# Along the strand edge of IolS

An isoleucine sits near one end of a target strand, with a leucine and a valine further along it. This greasy stretch runs through the binding site on IolS, an aldo-keto reductase from Bacteroidota. All structures and outcomes here are computed, and no experiment supports any statement about binding.

Target sequence: MGTDYIDLYQIHWHDSTTPISETFEAVVKLIEQGKVRYAGVCNYSAAQMAEAEKTLNLASNQIPYSMVNRGIEEETLPYCIENNKGILAYSPLERGLLTGKITPGYQFQPGDHRANHKHFQAAFIERANRLLQKIKPIADEKGASLSQLVLRWTVEKPGITIALVGARNAGQSLQNAKAMDLELTPYEFDFIHKAVNEF

Starting minibinder, 81 residues: DDDDDDDGDLVLLVRDPLKLSEGQKASALAAARQIVRAAARDGILLVIPPPDSPESEDSPPVRRYRAELDEIAEAIRRLQR

In silico complex, binder last:
Amino acid sequence: MGTDYIDLYQIHWHDSTTPISETFEAVVKLIEQGKVRYAGVCNYSAAQMAEAEKTLNLASNQIPYSMVNRGIEEETLPYCIENNKGILAYSPLERGLLTGKITPGYQFQPGDHRANHKHFQAAFIERANRLLQKIKPIADEKGASLSQLVLRWTVEKPGITIALVGARNAGQSLQNAKAMDLELTPYEFDFIHKAVNEF
Amino acid sequence: DDDDDDDGDLVLLVRDPLKLSEGQKASALAAARQIVRAAARDGILLVIPPPDSPESEDSPPVRRYRAELDEIAEAIRRLQR
Repeated sequence: MGTDYIDLYQIHWHDSTTPISETFEAVVKLIEQGKVRYAGVCNYSAAQMAEAEKTLNLASNQIPYSMVNRGIEEETLPYCIENNKGILAYSPLERGLLTGKITPGYQFQPGDHRANHKHFQAAFIERANRLLQKIKPIADEKGASLSQLVLRWTVEKPGITIALVGARNAGQSLQNAKAMDLELTPYEFDFIHKAVNEF
Repeated sequence: DDDDDDDGDLVLLVRDPLKLSEGQKASALAAARQIVRAAARDGILLVIPPPDSPESEDSPPVRRYRAELDEIAEAIRRLQR
């Protein structure tokens, strides 16, 4: 029974109309009451985290990261490494783009929000697929899928704590899990790193 | 397939504890526990990489961290029975 508390309370929204200190003072109260053990944030910049940390020690930032979405490498990732914060990296397969199954002419179902996303426009898909083709020989040599290689690279990136990846069914979940059985040599990691940087 | 706004399954791929600071280890445990508790359903997997070296060389904090992750994995199995 003794589960009347939250292990990690995630603040999903940066509300520009509310001073950040007021938001975190409310969370401090929940911690003082024993209702929350750890607090984290979602999609915060390094500056926003530093400001929040004047009030409350943060455990983590849950934020998107992938081979083609690397914006956090400039400030947020270094901040979290330096300050011992976790990065909960989500969308490491970029909503399926990095599986190798998406073509520039891919037909999305009506209502699929990916259809209008910048990463699913033909030119971006072509760029992503060129990257995937460069690294595919490593996946083939290891008997692994592109998805598994991409996932393994993501979780091996210094500063990443957890990679959060969705799956539409149990079979896909098990295939994604097998990414952790891959072992990348320093050469292979450097090769992928160079390909990612040329994107 | 990275489909985190559907009713699908979720896989947590946890970085090797030997490569995490103590603060990052604490963050990972808190996140894993909360995700398991919040979902309270089928379709969560927690995956830790195999050790790079013999487990006998693990420090007491690393052994404790691995033990806590094992407890979370056990809790997931109970939810999925």

The binder's first strand pairs with the target's, flanked by a helix and a second strand and preceded by an acidic tail. Each candidate adds binder mutations to the baseline, the best design so far.

## The paired strand and the helix

What does L12K+P49I do, given that binder L12 rests on target I162 and L164, and binder P49 on target M180? The candidate is predicted to bind far worse, and no reliable bound structure emerges. Burying lysine's charge among hydrocarbons is a likely cost, though P49I may contribute.

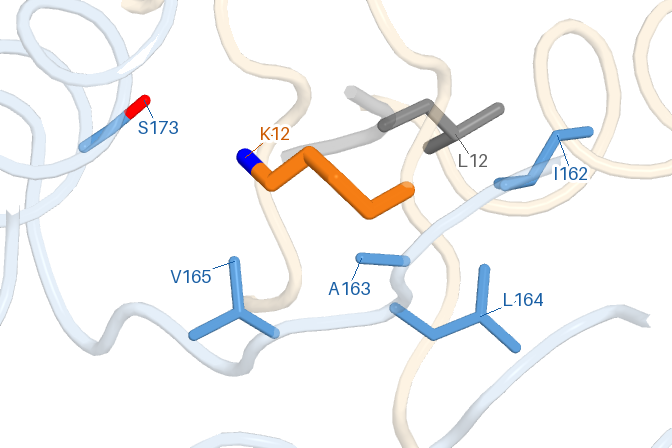
L12K near target I162 and L164, with the old side chain gray, the new one orange and target residues blue. The close-ups each come from a single predicted structure, whose polar contacts are dashed; a bond that most other predictions lack is treated as absent in the text.

How does D1T+A28L fare, when binder D1 only grazes the target and binder A28 lies against target I162? It is computed to be strongly unfavorable. T1 finds no lasting partner. L28 still meets I162, but the binder shifts and its R15 loses a backbone hydrogen bond to target T161, suggesting that leucine is too bulky here.

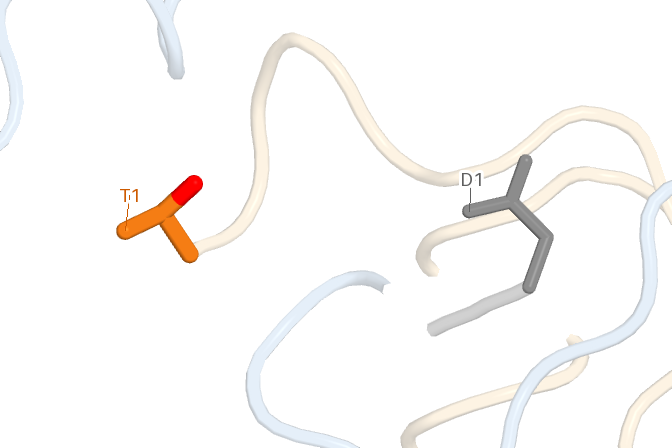
D1T, with the old binder overlaid on the new pose and no target residue near enough to draw.

Binder V11 touches target V165 and S173, while binder Q34 hydrogen-bonds to the backbone of target D7 and L8: what follows from V11M+Q34W? Predicted binding is much worse. M11 reaches additional target residues, including N176 and A177, and W34 lies against target L8, Q10 and H12 without glutamine's hydrogen bonds. Crowding or those lost bonds could outweigh the added surface.

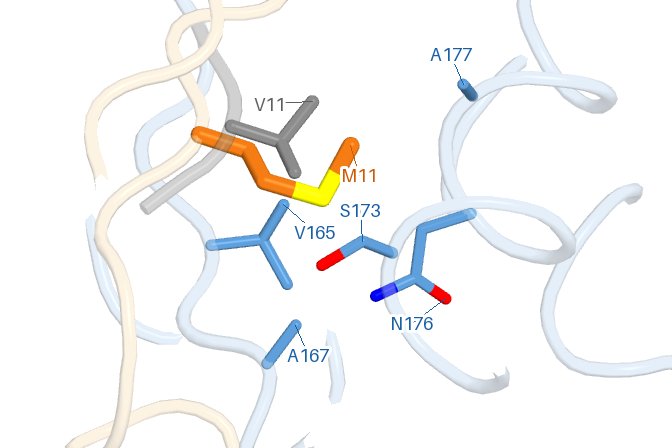
V11M among target V165, A167, S173, N176 and A177.

What about L10P+L12H, which replaces binder leucines resting on target L164 and, for L12, also I162? This is computed to be highly unfavorable, with no dependable placement of the binder. Proline tends to disrupt strands and histidine is more polar than leucine, so either could be responsible.

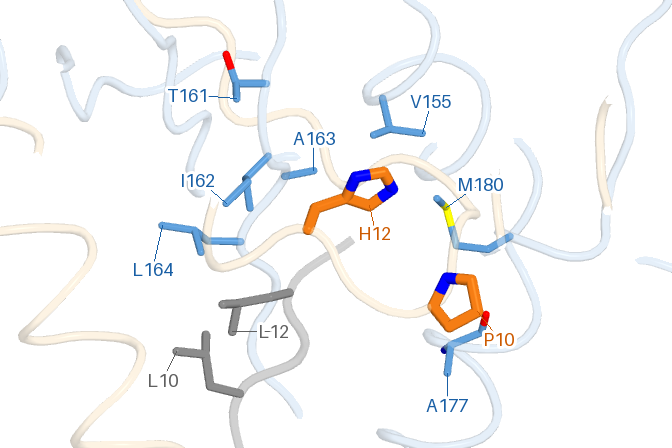
L10P+L12H overlaid on the earlier pose, near target I162, A163 and L164.

Binder I35 brushes target L164, and binder R37 contacts target T3 and Y5 and forms a salt bridge with target D7: how does I35L+R37E compare? It is predicted to bind worse. L35 remains peripheral, while E37 has no steady contact. A negative charge facing the target's aspartate is the likelier cause.

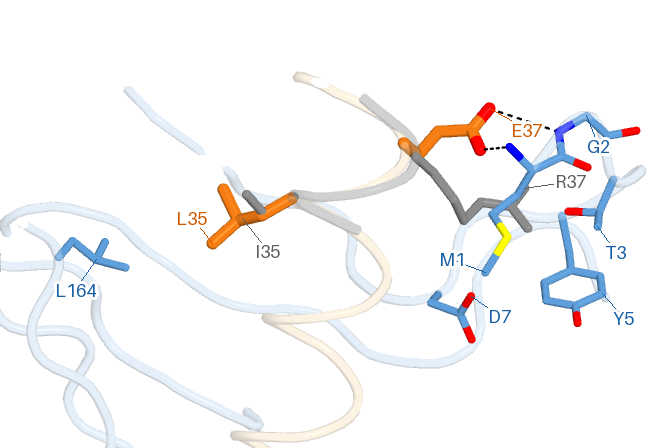
I35L+R37E with target T3, Y5, D7 and L164.

## The acidic tail and outer contacts

What comes of D1E+D52A, with binder D1 loosely placed and binder D52 near the like charge of target E183? Predicted binding is about the same, so the baseline stays. E1 skims target R95 and A52 has no stable partner. Removing the apparent repulsion brings no evident gain in this pair.

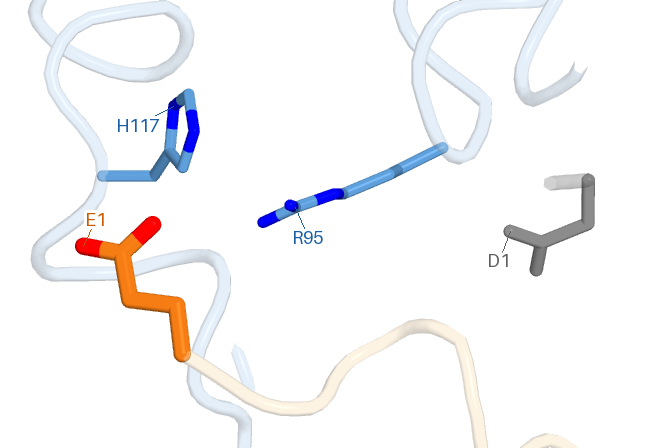
D1E near target R95 and H117, with the old binder overlaid on the new pose.

Binder D3 grazes target R168 and binder D4 has no settled contact, so what does D3Q+D4R change? The computed effect is neutral. Q3 hydrogen-bonds to target K101, and R4 forms a salt bridge with target D112 but also approaches target R114 and R168. Attraction and repulsion may cancel.

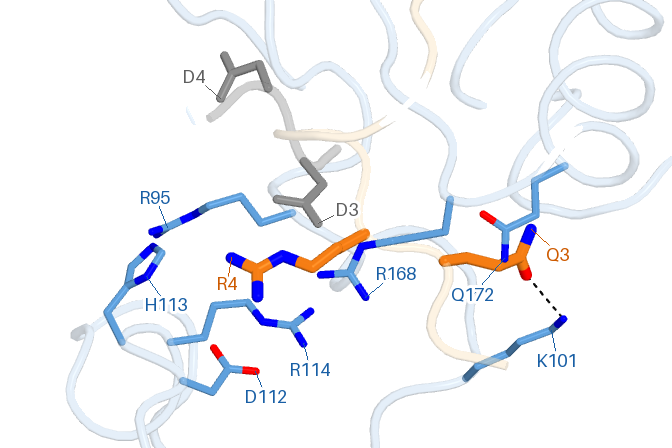
D3Q+D4R near target K101, D112, R114 and R168, with the old binder overlaid on the new pose.

How does D1E+S21D perform, pairing the same tail mutation with one at binder S21, which hydrogen-bonds to target N84? It is computed to be unfavorable. D21 still touches N84 but loses the bond, and binder Q24 loses its bond to the backbone of target K85. Since D1E appeared in a neutral pair, suspicion falls on S21D.

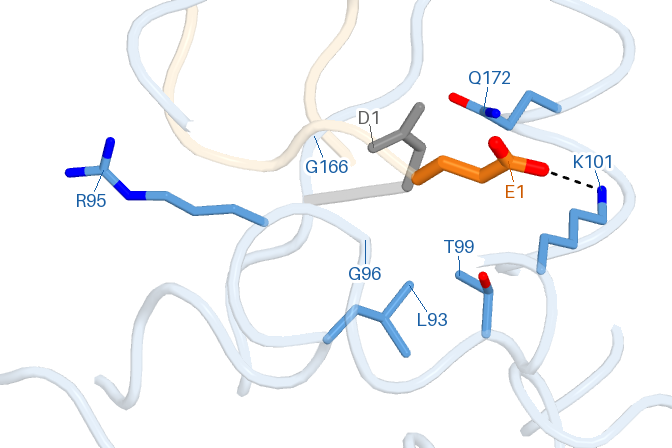
D1E near target R95, G96, T99 and Q172.

What happens with D2Y+R37N, where binder D2 skims target R95 and G96, and binder R37 bridges to target D7? The candidate is predicted to bind about as well as the baseline and is not kept. Y2 settles against target L93, T99 and Q172, while N37 gives up the salt bridge and binder Q34 loses its hydrogen bonds. A gain in the tail may offset a loss in the helix.

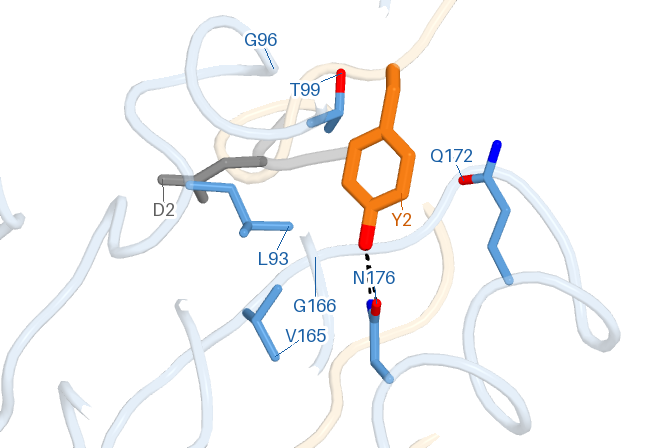
D2Y near target L93, T99, Q172 and N176, with the old binder overlaid on the new pose.

## The strand and its surroundings

With binder L10 against target L164 and binder S21 bonded to target N84, what is the effect of L10K+S21D? Predicted binding is far worse. K10 leaves L164 and only brushes target V165 and G166, while D21 again lacks the hydrogen bond. The drop exceeds that of D1E+S21D, suggesting that the leucine matters.

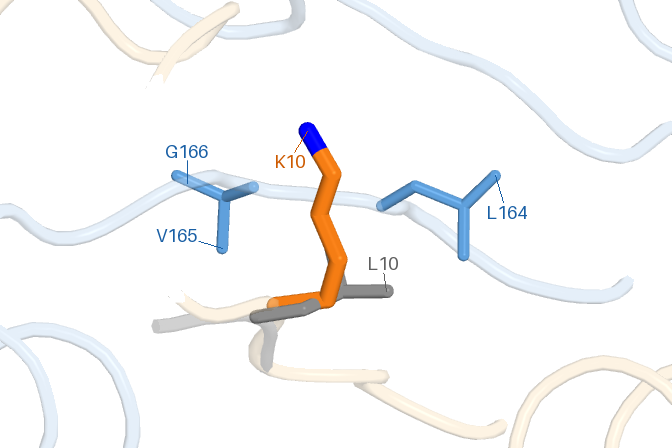
L10K beside target L164, V165 and G166.

Binder D9 hydrogen-bonds to target A167, A170 and S173, and binder L13 nestles among target L151, A163, V165 and M180: where does D9E+L13N lead? It is computed to be very unfavorable, and the binding pose becomes uncertain. Asparagine probably suits that hydrophobic pocket poorly, although D9E is not tested separately.

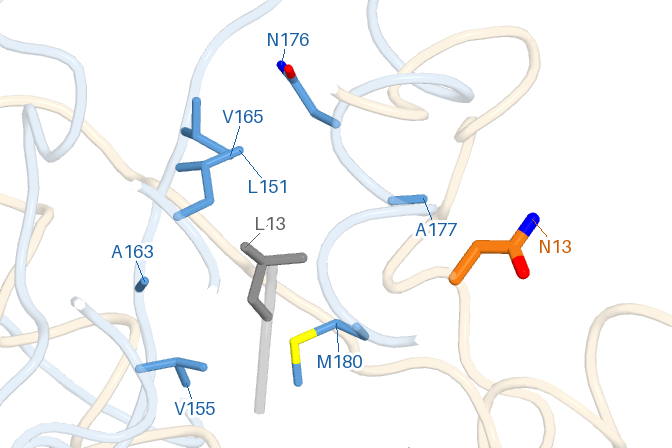
L13N overlaid on the earlier pose, among target L151, A163, V165 and M180.

How does D1N+V14A do, altering the loose tip of the tail and binder V14, which rests on target I162? It is predicted to bind worse. N1 picks up target T99, but A14 scarcely reaches I162. The shorter side chain plausibly leaves that surface less well covered.

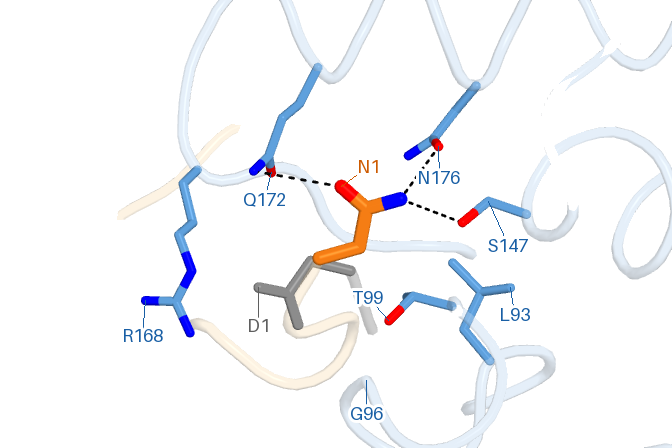
D1N near target G96, T99 and Q172.

What of S21L+A28H, at the binder residues that meet target N84 and I162, respectively? The computed result is strongly unfavorable, with no trustworthy complex. Leucine cannot make serine's side-chain hydrogen bond, and histidine may crowd position 28, as leucine seemed to earlier.

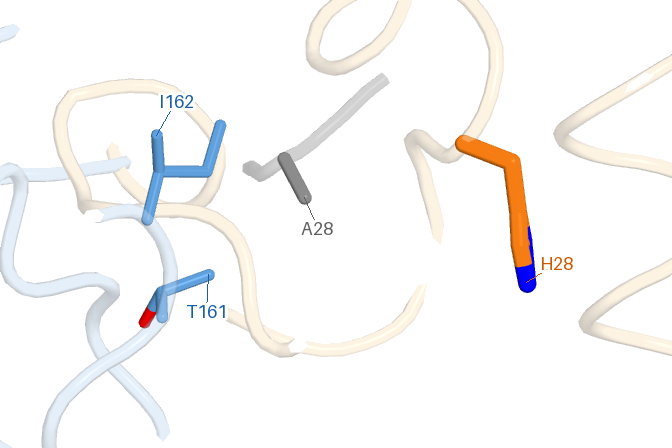
A28H overlaid on the earlier pose, beside target T161 and I162.

Binder D2 lightly touches target R95 and G96, and binder S27 hydrogen-bonds to the backbone of target A59: what does D2Y+S27A bring? It is predicted to bind better and becomes the baseline. Y2 lies against target T99 and Q172 and forms a backbone hydrogen bond with G96, while A27 still touches A59 without the bond. Tyrosine may anchor the tail, now with binder R37 intact, but neither mutation is isolated.

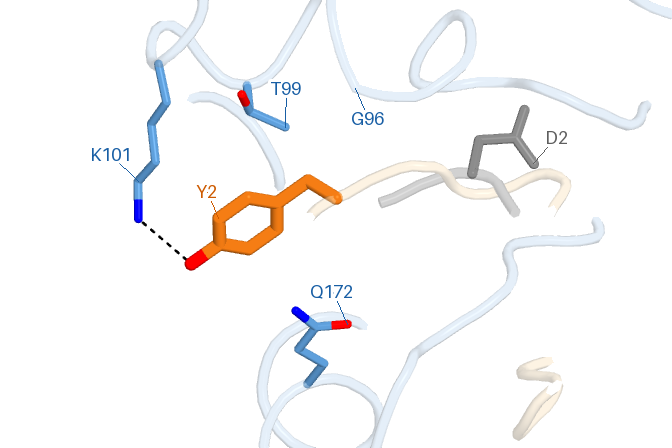
D2Y near target G96, T99 and Q172, with the old binder overlaid on the new pose.

How does D9Y+A32L compare, given binder D9's bonds to target A167, A170 and S173, and binder A32's lack of steady contact? It is computed to be favorable, and both mutations carry forward. Y9 keeps the backbone pairing with A167 and trades the other bonds for packing on target N169, A170 and S173. L32 reaches target I162, although binder V14 loosens there. Either larger side chain could help by burying more surface.

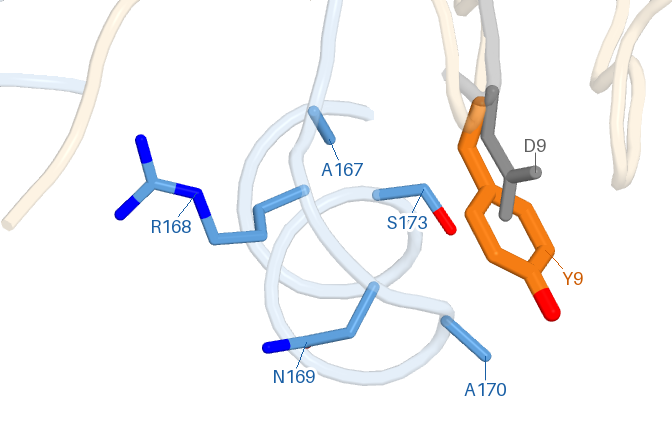
D9Y against target A167, N169, A170 and S173.

Binder V14 now only grazes target I162, while binder V47 rests on target A177 and M180: what does V14L+V47A do? Predicted binding is better, making this the baseline. L14 restores contact with I162, and A47 leaves its former partners, merely brushing target S173. Leucine's reach is a plausible explanation, consistent with the setback involving V14A, though V47A may also help.

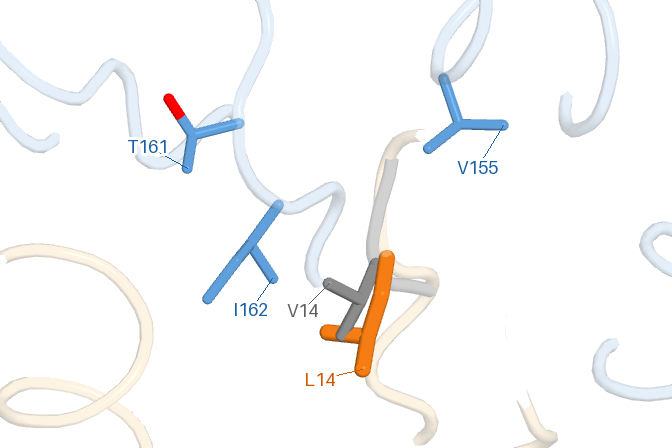
V14L beside target V155, T161 and I162.

What follows from D5H+V11F, when binder D5 bonds to target S91 and R95, and binder V11 fits against target V165, S173, N176 and A177? The candidate is predicted to bind much worse, and no convincing pose is found. Phenylalanine may overfill the space, and histidine would give up the salt bridge with R95.

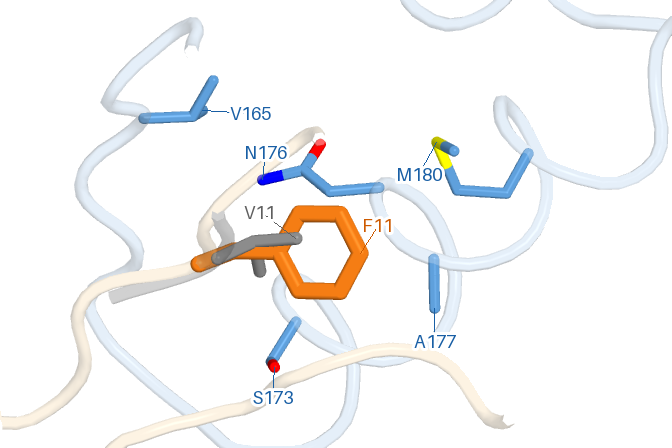
V11F overlaid on the earlier pose, among target V165, S173, N176 and A177.

## What the target wants

The best design carries D2Y+D9Y+V14L+S27A+A32L+V47A. It has a confidently modelled interface and is predicted to bind far better than the start.

Final sequence: DYDDDDDGYLVLLLRDPLKLSEGQKAAALAALRQIVRAAARDGILLAIPPPDSPESEDSPPVRRYRAELDEIAEAIRRLQR

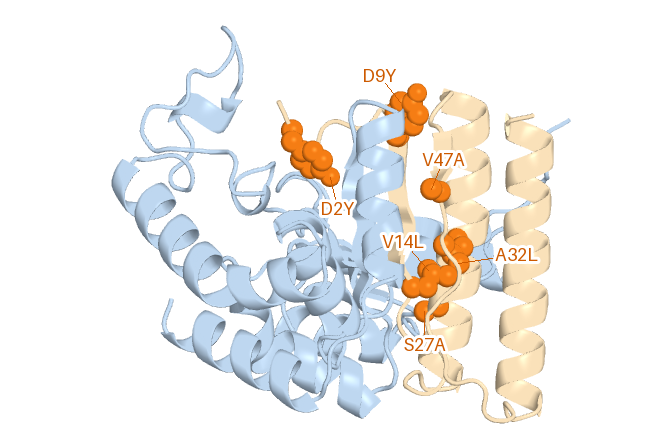
The final complex, with the target pale blue, the binder pale orange and side chains that differ from the start as orange spheres.

Because mutations come in pairs, individual preferences remain inferences. The predictions favor an intact binder strand at positions 9–15, paired with target T161–A167. They favor leucines at binder positions 10, 12 and 13, a compact valine at 11, and leucines at 14 and 32 to cover target I162, with a small alanine at 28.

Around this core, the favored binder has tyrosines at 2 and 9, S21 bonded to target N84, Q34 and R37 facing target D7, and an acidic D5 near target R95. Alanine is accommodated at binder positions 27 and 47. The predictions argue against polar residues or proline in place of the strand's leucines, extra bulk at 11 or 28, a smaller residue at 14, and negative charge at 21 or 37.